Redesigning a helical minibinder against a hemerythrin-like protein

The target was a hemerythrin-like domain-containing protein from Sulfuricellaceae, or possibly one domain of it, with this sequence: MDRTMKIEFAWKDETHLLHLPEMDATHREFVDLLLRAQRAPDGELAQCLDSLLDHTRAHFKHESGMMSACGLSSRAEHEAEHQRILGELGRMRARAEGSRTAFVRAYLVEAVPDWFRTHLATMDSDLAAKYRQAFP

The starting binder had 77 residues: SLPALRAEAREIVASIRDARQIFEDDVAEVLNAPGNGEDGQREKARQIAHDRRISTVAMRYLTSNLEEVLREIRAAQ

The predicted pose of the binder on its target:
């Protein structure tokens, strides 16, 4: 079961750029991996989610260093959201090996674009602004 | 083909049932996890809210797909 009629998500500079090159680059890479997963056949979903998880873990580790370096006051909330995202992706990765690929595909197509945009526009935007202030 | 469309509709219905079960299982796991103080209970509530949002999104996606297949079945008849 593979209905991809609603795949309209794409990288958009006006929506996704935070104008901090290292964050922008890794966010662009996340979008590329997400789009690959959205288009992948069911048998490849687990591998695509492995790539997303590995990328996301590395990216969040780097952001943790940035939050510490600039003394971000919202760090605890930001880190908690990172752990929720990693847990969520991990559960979807586990589901991708079974017969529950329709749920995983719904998540990749509908949920991930929304929380990615929200996370960038709120928490990552705050981090980027604070980091720029601390390291002009 | 009509038989293929009908088979697809049945698989989507099964997926909707699975998505409901996934949500119930996820909530049960959160409620069984350690986390006693006020902060722990607040975190469990946030996690259940996230799980509910994901389930809602998945149901909307699957229902939309089912409606599409049903339209195609009607058109093929």
């Amino acid at each position: 079961m593979d209905r991809t009629m609603k795949i309209e998500f794409a990288w958009k500079d006006e929506t996704h750029l935070l104008h901090l090159p290292e964050m922008d680059a890794t966010h662009r890479e996340f979008v590329d991996l997400l789009l690959r997963a959205q288009r992948a056949p069911d048998g490849e979903l687990a591998q695509c989610l492995d790539s997303l998880l590995d990328h996301t873990r590395a990216h969040f580790k780097h952001e943790s260093g940035m939050m510490s370096a600039c003394g971000l006051s919202s760090r605890a909330e930001h880190e908690a959201e990172h752990q929720r995202i990693l847990g969520e992706l991990g559960r979807m990765r586990a589901r991708a090996e079974g017969s529950r690929t329709a749920f995983v595909r719904a998540y990749l197509v509908e949920a991930v674009p929304d929380w990615f945009r929200t996370h960038l526009a709120t928490m990552d935007s705050d981090l980027a602004a604070k980091y720029r202030q601390a390291f002009p | 083909s009509l038989p293929a469309l009908r088979a697809e509709a049945r698989e989507i219905v099964a997926s909707i049932r699975d998505a409901r079960q996934i949500f119930e299982d996820d909530v049960a796991e959160v409620l069984n996890a350690p986390g006693n103080g006020e902060d722990g209970q607040r975190e469990k509530a946030r996690q259940i809210a996230h799980d509910r949002r994901i389930s809602t999104v998945a149901m909307r996606y699957l229902t939309s797909n089912l409606e599409e297949v049903l339209r195609e079945i009607r058109a093929a008849q």

The site combined a helical face of the target with nearby loops. At its centre lay target Phe103, Ala106 and Tyr107, bordered by charged residues including Arg3, Arg84, Arg95 and Arg100. From the binder's first helix, Ala19 and Ile22 rested on Phe103, while Glu8 and Asp26 formed salt bridges with Arg3 and Arg95, respectively. Its second helix laid Ile54, Val57, Ala58 and Tyr61 along the central surface and brought Asn65, Val69 and Glu72 up to Arg3.

Nothing was measured in the laboratory: structures and outcomes alike were computed. Each trial mutated the best binder so far, called the current lead, and was judged against it.

Trial 1. Arg60Leu and Asn65Asp, both in the second helix, left predicted binding about the same. Position 60 had no stable contact with the target as either residue, and Asp65 lay against target Arg3 as the asparagine had. Binder Glu11 and Asp18 gained salt bridges to target Arg100, but some packing was lost, including that of binder Ala19 on target Phe103. These changes may have offset one another. The starting design remained the current lead.

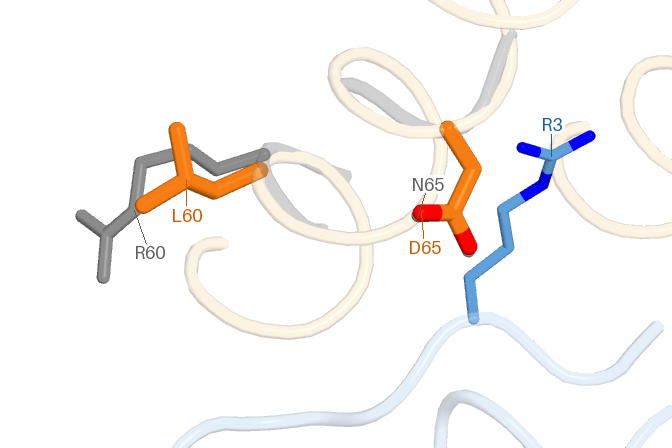
Asn65Asp and Arg60Leu near target Arg3, with the old binder laid onto the new pose, old side chains in gray, new ones in orange and target residues in blue. Here and below, any dashes link polar atoms that lie close in one sampled model; the description keeps to bonds found in a majority of the models.

Trial 2. Asp51Leu and Tyr61His were predicted to improve binding greatly. Tyr61 had packed against target Ala106, Val109 and Glu110. The binder shifted its pose, and His61 instead hydrogen-bonded to the backbone of target Arg3 and rested on Thr4 and Met5. A small ring with polar nitrogens is well suited to meeting exposed loop backbone. Leu51 grazed target Phe103, where the aspartate had made no lasting contact. Binder Ile54 also reached target Ala106, and binder Glu11 paired with target Arg100. The new loop contact was a plausible source of the gain, although neither mutation was tested alone. Both were carried forward.

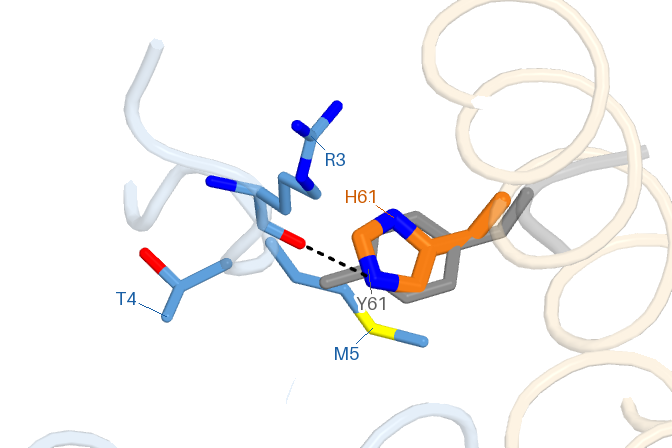
Tyr61His with target Arg3, Thr4 and Met5, the old binder laid onto the new pose.

Trial 3. With Arg46Tyr and Glu68Asp, the predicted effect was negative. Binder Arg46 had formed a salt bridge with target Glu81, despite lying near the like-charged Arg84, whereas the tyrosine found no steady partner. Binder Glu68 had paired with target Arg3, which the aspartate hardly reached. Aspartate keeps the charge but is one methylene group shorter, so reach probably mattered here. A new bridge from binder Glu43 to target Arg84 did not rescue the variant, which was discarded.

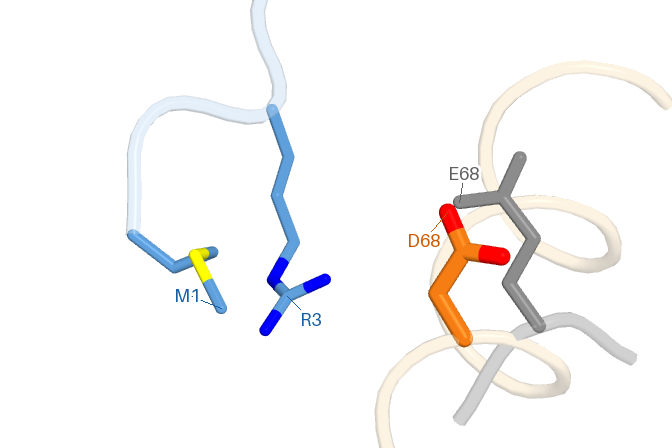
Glu68Asp beside target Met1 and Arg3.

Trial 4. Asp18Thr and Ile22Val, in the first helix, were predicted to impair binding severely. Thr18 kept the contact with target Arg100 and added a hydrogen bond to Ser99. The shorter Val22 still touched target Phe103 but exchanged Arg95 for Arg100, and binder Glu11 lost its salt bridge to Arg100. The losses at the two arginines may have outweighed the new bond, though the contacts did not make the size of the drop obvious. The current lead stood.

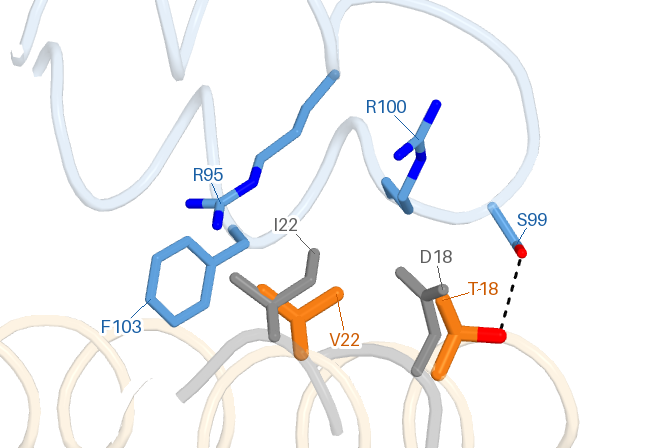
Ile22Val and Asp18Thr among target Arg95, Ser99, Arg100 and Phe103.

Trial 5. Phe23Ile together with Val57Phe had a strongly negative predicted effect. Ile23 packed on target Phe103, which the original phenylalanine had only brushed. In the second helix, Val57 had sat against target Ala106 and Glu110, but Phe57 retained only Glu110. A large ring may fit poorly where the two helices approach closely, although the mutation at 23 could also have contributed. Neither was kept.

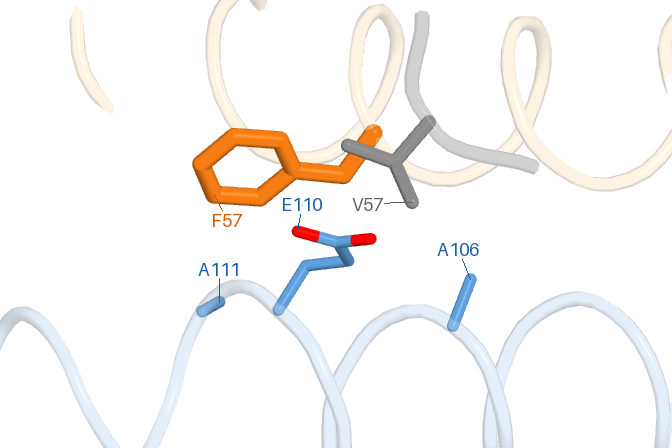
Val57Phe opposite target Ala106, Glu110 and Ala111.

Trial 6. Glu11Arg, Ala14Gly and Ile54Val were predicted to impair binding. Reversing the charge at 11 removed the salt bridge with target Arg100, and glycine, which tends to destabilize helices, gave up the alanine's light contact with that residue. Val54 held target Tyr107 and Ala111 but no longer reached Phe103 or Ala106. The pose moved, and binder His61 and Asn65 lost their hydrogen bonds to the backbone of target Arg3. Any of the three mutations could have been responsible, and all were dropped.

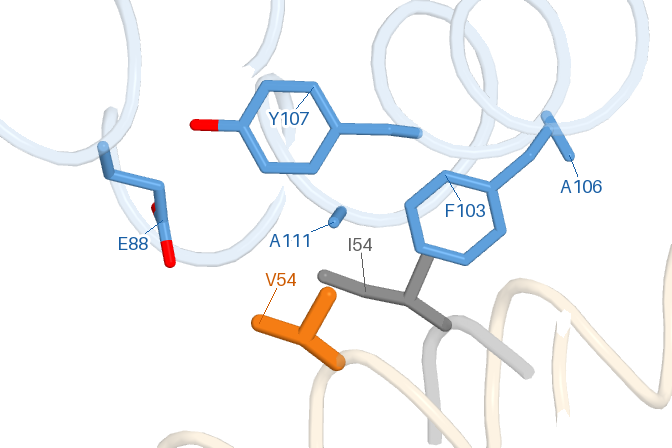
Ile54Val with target Glu88, Phe103, Ala106, Tyr107 and Ala111.

Trial 7. For Ile22Thr and Glu68Arg, the predicted effect was large and negative. The variant could not be placed reliably on the target, so only the earlier contacts offered clues. Threonine shortened a side chain that had spanned target Arg95 and Phe103, and arginine at 68 replaced a salt bridge to target Arg3 with a potential repulsion. The current lead was retained.

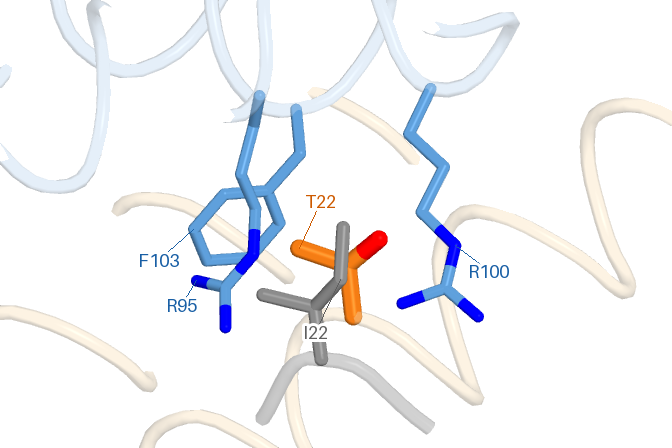
Ile22Thr near target Arg95, Arg100 and Phe103.

Trial 8. Glu8Ile and Phe23Ile were predicted to impair binding sharply, and the binder's position became uncertain. Glu8 had both packed against target Arg3 and paired with its charge, and isoleucine cannot form such a pair. Phe23 had made only marginal contact with target Phe103, but Phe23Ile had now appeared in two much poorer variants, so the lost salt bridge could not be assigned all the blame. Both mutations were set aside.

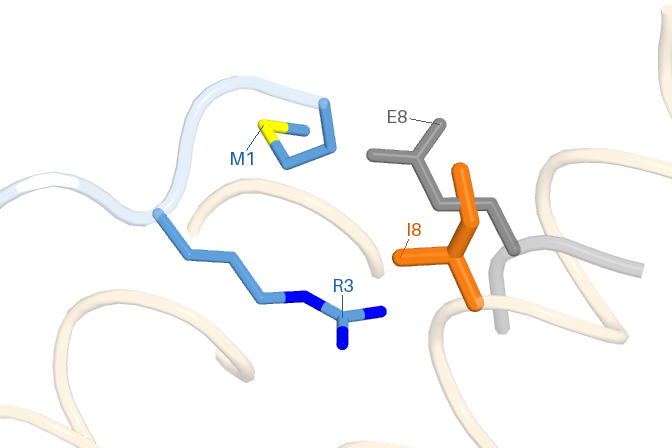
Glu8Ile next to target Met1 and Arg3.

Trial 9. The combination of Arg46Gln and Ala58Leu produced a strongly negative predicted effect, with no dependable model of the complex. Ala58 had lightly touched target Met5, Ala102, Phe103 and Ala106. Such surroundings suggested a tight space that a leucine would overfill. Glutamine at 46 also lacked the charge that had paired with target Glu81. The current lead was unchanged.

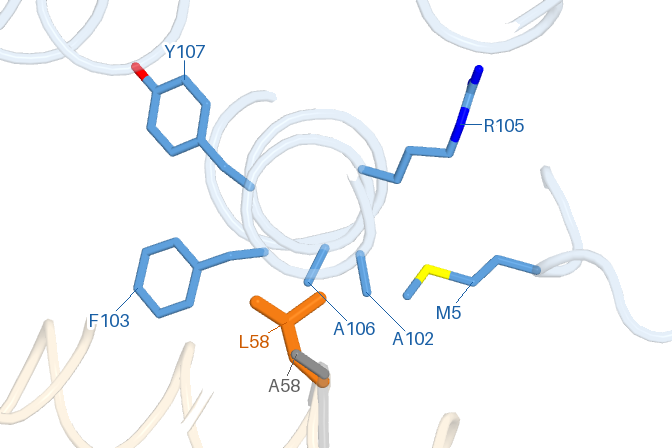
Ala58Leu among target Met5, Ala102, Phe103, Arg105, Ala106 and Tyr107, with the variant laid onto the earlier design's pose.

Trial 10. Leu5Met, Asp18Glu and Glu68Arg were predicted to impair binding greatly. Again no trustworthy pose emerged. The first two were conservative changes, at positions that had skimmed target Arg3 and rested on target Arg100, respectively. The charge reversal facing Arg3, shared with trial 7, was the likeliest cause, though it was never isolated. Nothing was carried forward.

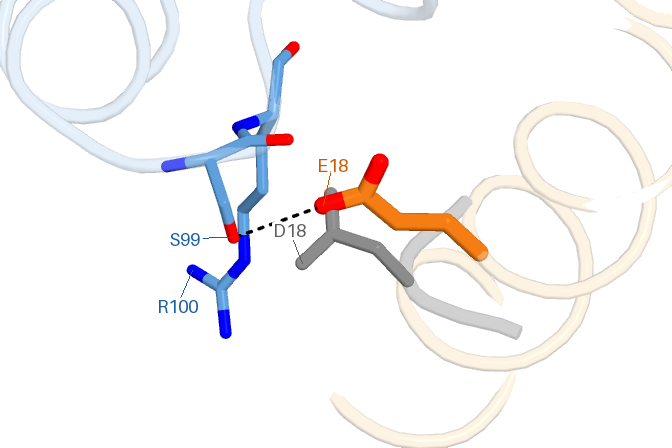
Asp18Glu beside target Ser99 and Arg100.

Trial 11. Asp26Leu and Ser55Tyr were predicted to improve binding. Leu26 surrendered the aspartate's salt bridge with target Arg95 and packed on Arg91 and Phe103 instead. From the other helix, Tyr55 settled against Phe103, which the serine had scarcely touched. Covering this aromatic ring from both helices was apparently worth more than an exposed ion pair, and arginine's aliphatic stem can itself serve as a packing surface. Although binder His50 lost its packing on target Glu88, the double mutant became the current lead.

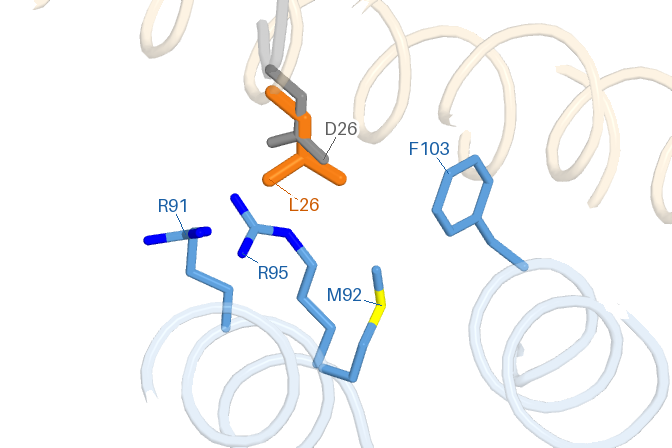
Asp26Leu with target Arg91, Met92, Arg95 and Phe103.

Trial 12. The predicted effect of Leu62Arg and Asn65Glu was strongly negative. Arg62 still lay on target Ala102, but brought a charge to a small nonpolar contact. Glu65 remained against target Arg3 yet lost the asparagine's hydrogen bond to its backbone. An amide can donate a hydrogen bond, whereas a carboxylate cannot, which may explain why an acid was no substitute here. The acid tolerated at 65 in trial 1 had been tested before that bond appeared. The variant was rejected.

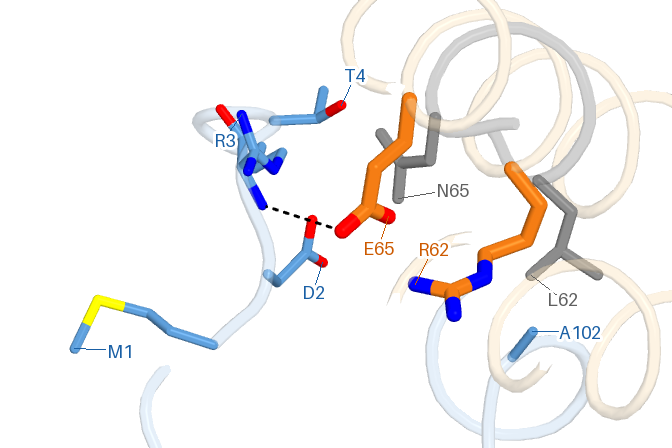
Asn65Glu and Leu62Arg near target Met1, Asp2, Arg3, Thr4 and Ala102.

Trial 13. Leu62Ile and Glu68Gln were predicted to impair binding by a wide margin. Ile62 preserved the contact with target Ala102, although a beta-branched residue is less comfortable in a helix. Gln68 reduced the salt bridge with target Arg3 to a neutral hydrogen bond and no longer packed on Met1. Together with the aspartate and arginine variants, this suggested that position 68 needed both glutamate's length and its charge. The current lead was kept.

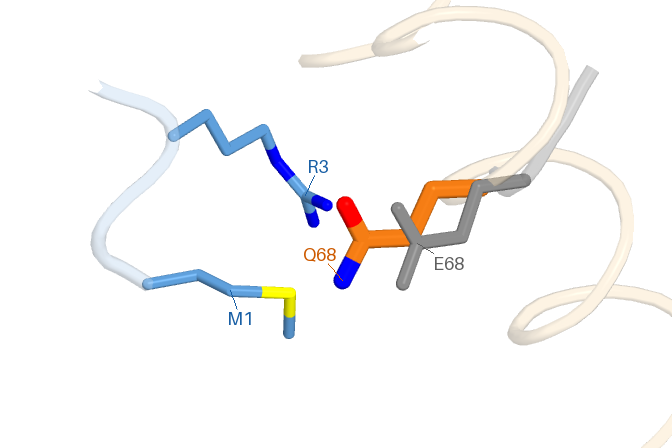
Glu68Gln facing target Met1 and Arg3.

Trial 14. Arg6Tyr, Asp18Thr and Glu29Tyr had a positive predicted effect. Tyr29 replaced a salt bridge to target Arg91 with a hydrogen bond and packing, a natural role for a ring that carries a hydroxyl group. Thr18 stayed on target Arg100, and position 6 remained without a steady contact. Binder Ala14 now packed on Arg100 too, and binder Phe23 on target Phe103. The presence of Asp18Thr here pointed toward Ile22Val as the liability in trial 4, although the backgrounds differed. All three mutations entered the current lead.

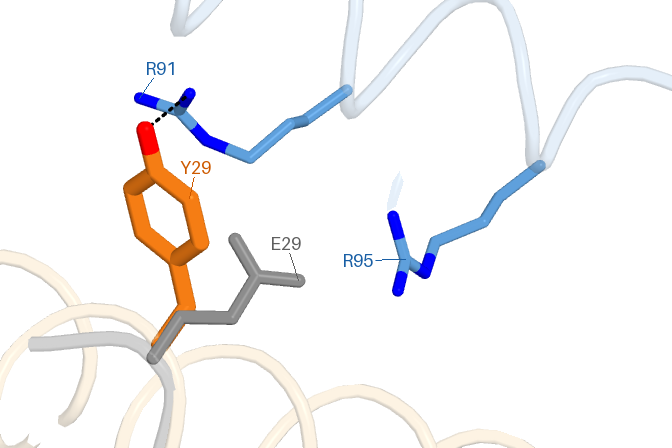
Glu29Tyr alongside target Arg91 and Arg95.

Trial 15. Ala19Gly, Ile54Leu and Asn65Asp were predicted to impair binding heavily, leaving the docking arrangement unresolved. Ile54 had fitted against target Phe103, Ala106, Tyr107 and Ala111, and leucine, though equal in size, branches differently. Gly19 removed a methyl group near Phe103 and may have loosened the first helix, while Asp65 lacked the amide that had bonded to the backbone of target Arg3. Their shares could not be separated, and none was adopted.

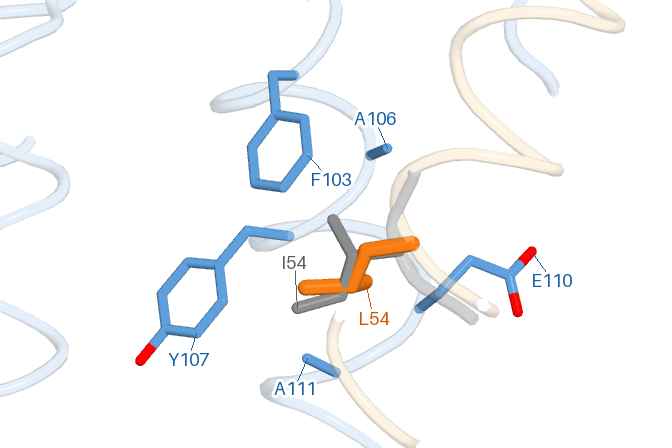
Ile54Leu with target Phe103, Ala106, Tyr107, Glu110 and Ala111.

Trial 16. Glu11Trp and Thr18Glu gave a negative predicted effect. Trp11 packed on target Ser99 and Arg100, and the salt bridge to Arg100 passed from position 11 to Glu18. Binder Ala58 meanwhile lost its packing on target Ala102. As in trial 6, replacing Glu11 accompanied a decline, which hinted that the location of the acid mattered as well as its presence. The current lead stayed in place.

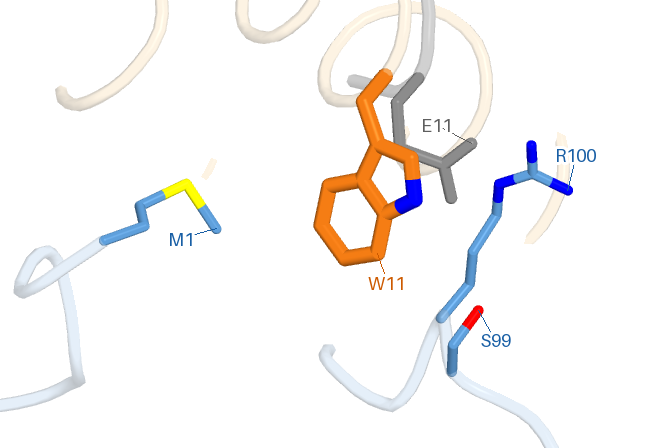
Glu11Trp near target Met1, Ser99 and Arg100.

Trial 17. Ile22Asp and Tyr29Arg made little difference to predicted binding. Asp22 maintained the packing on target Arg95 and Phe103 and added a salt bridge to Arg95. Arg29 still lay on target Arg91, but exchanged a hydrogen bond for a like-charge approach. A gain at one position may have cancelled a loss at the other. Evidently position 22 did not have to be hydrophobic in this setting. The mutations were not retained.

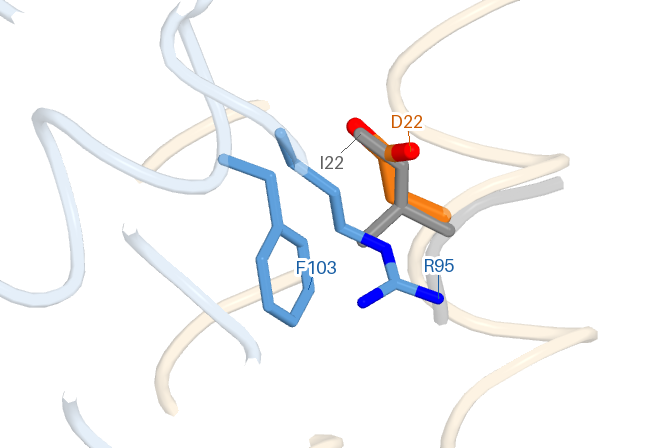
Ile22Asp against target Arg95 and Phe103.

The best design was the product of trial 14, carrying Arg6Tyr, Asp18Thr, Asp26Leu, Glu29Tyr, Asp51Leu, Ser55Tyr and Tyr61His. Its interface was modelled with confidence, and it was predicted to bind far better than the starting design. Its sequence was: SLPALYAEAREIVASIRTARQIFEDLVAYVLNAPGNGEDGQREKARQIAHLRRIYTVAMRHLTSNLEEVLREIRAAQ

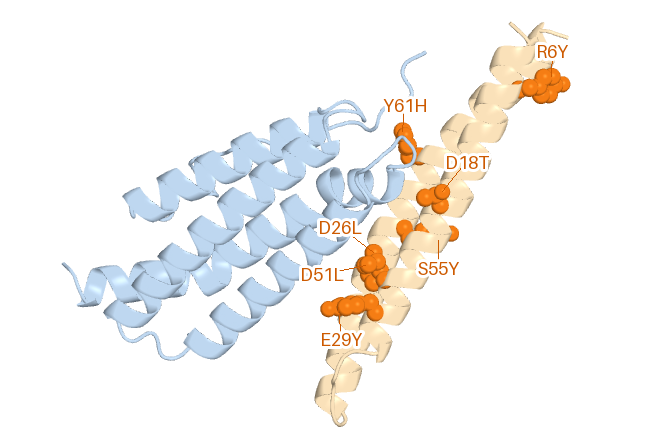
The whole final complex, with the target in pale blue, the binder in pale orange and side chains that differ from the start as orange spheres.

For this target, the predictions favored a largely nonpolar cover over Phe103, supplied by binder Ile22, Phe23, Leu26, Ile54 and Tyr55. Position 22 also accepted an aspartate that paired with target Arg95. Beside target Ala102 and Ala106, they favored the compact Val57 and Ala58, with leucine at 62. At the target's N-terminal loop, the preferred arrangement was His61 and Asn65 bonding to the backbone of Arg3, with glutamates at 8, 68 and 72 meeting its charge. At the rim, binder Glu11 suited target Arg100, while Leu26 and Tyr29 offered packing to target Arg91.

The predictions argued against shortening, neutralizing or reversing Glu68, replacing Glu8 or Glu11, adding bulk at 57 or 58, reshaping Ile54, removing the charge at 46, and placing valine or threonine at 22 or glycine in the first helix. Since every trial combined mutations, these preferences were inferences from recurring patterns and modelled contacts.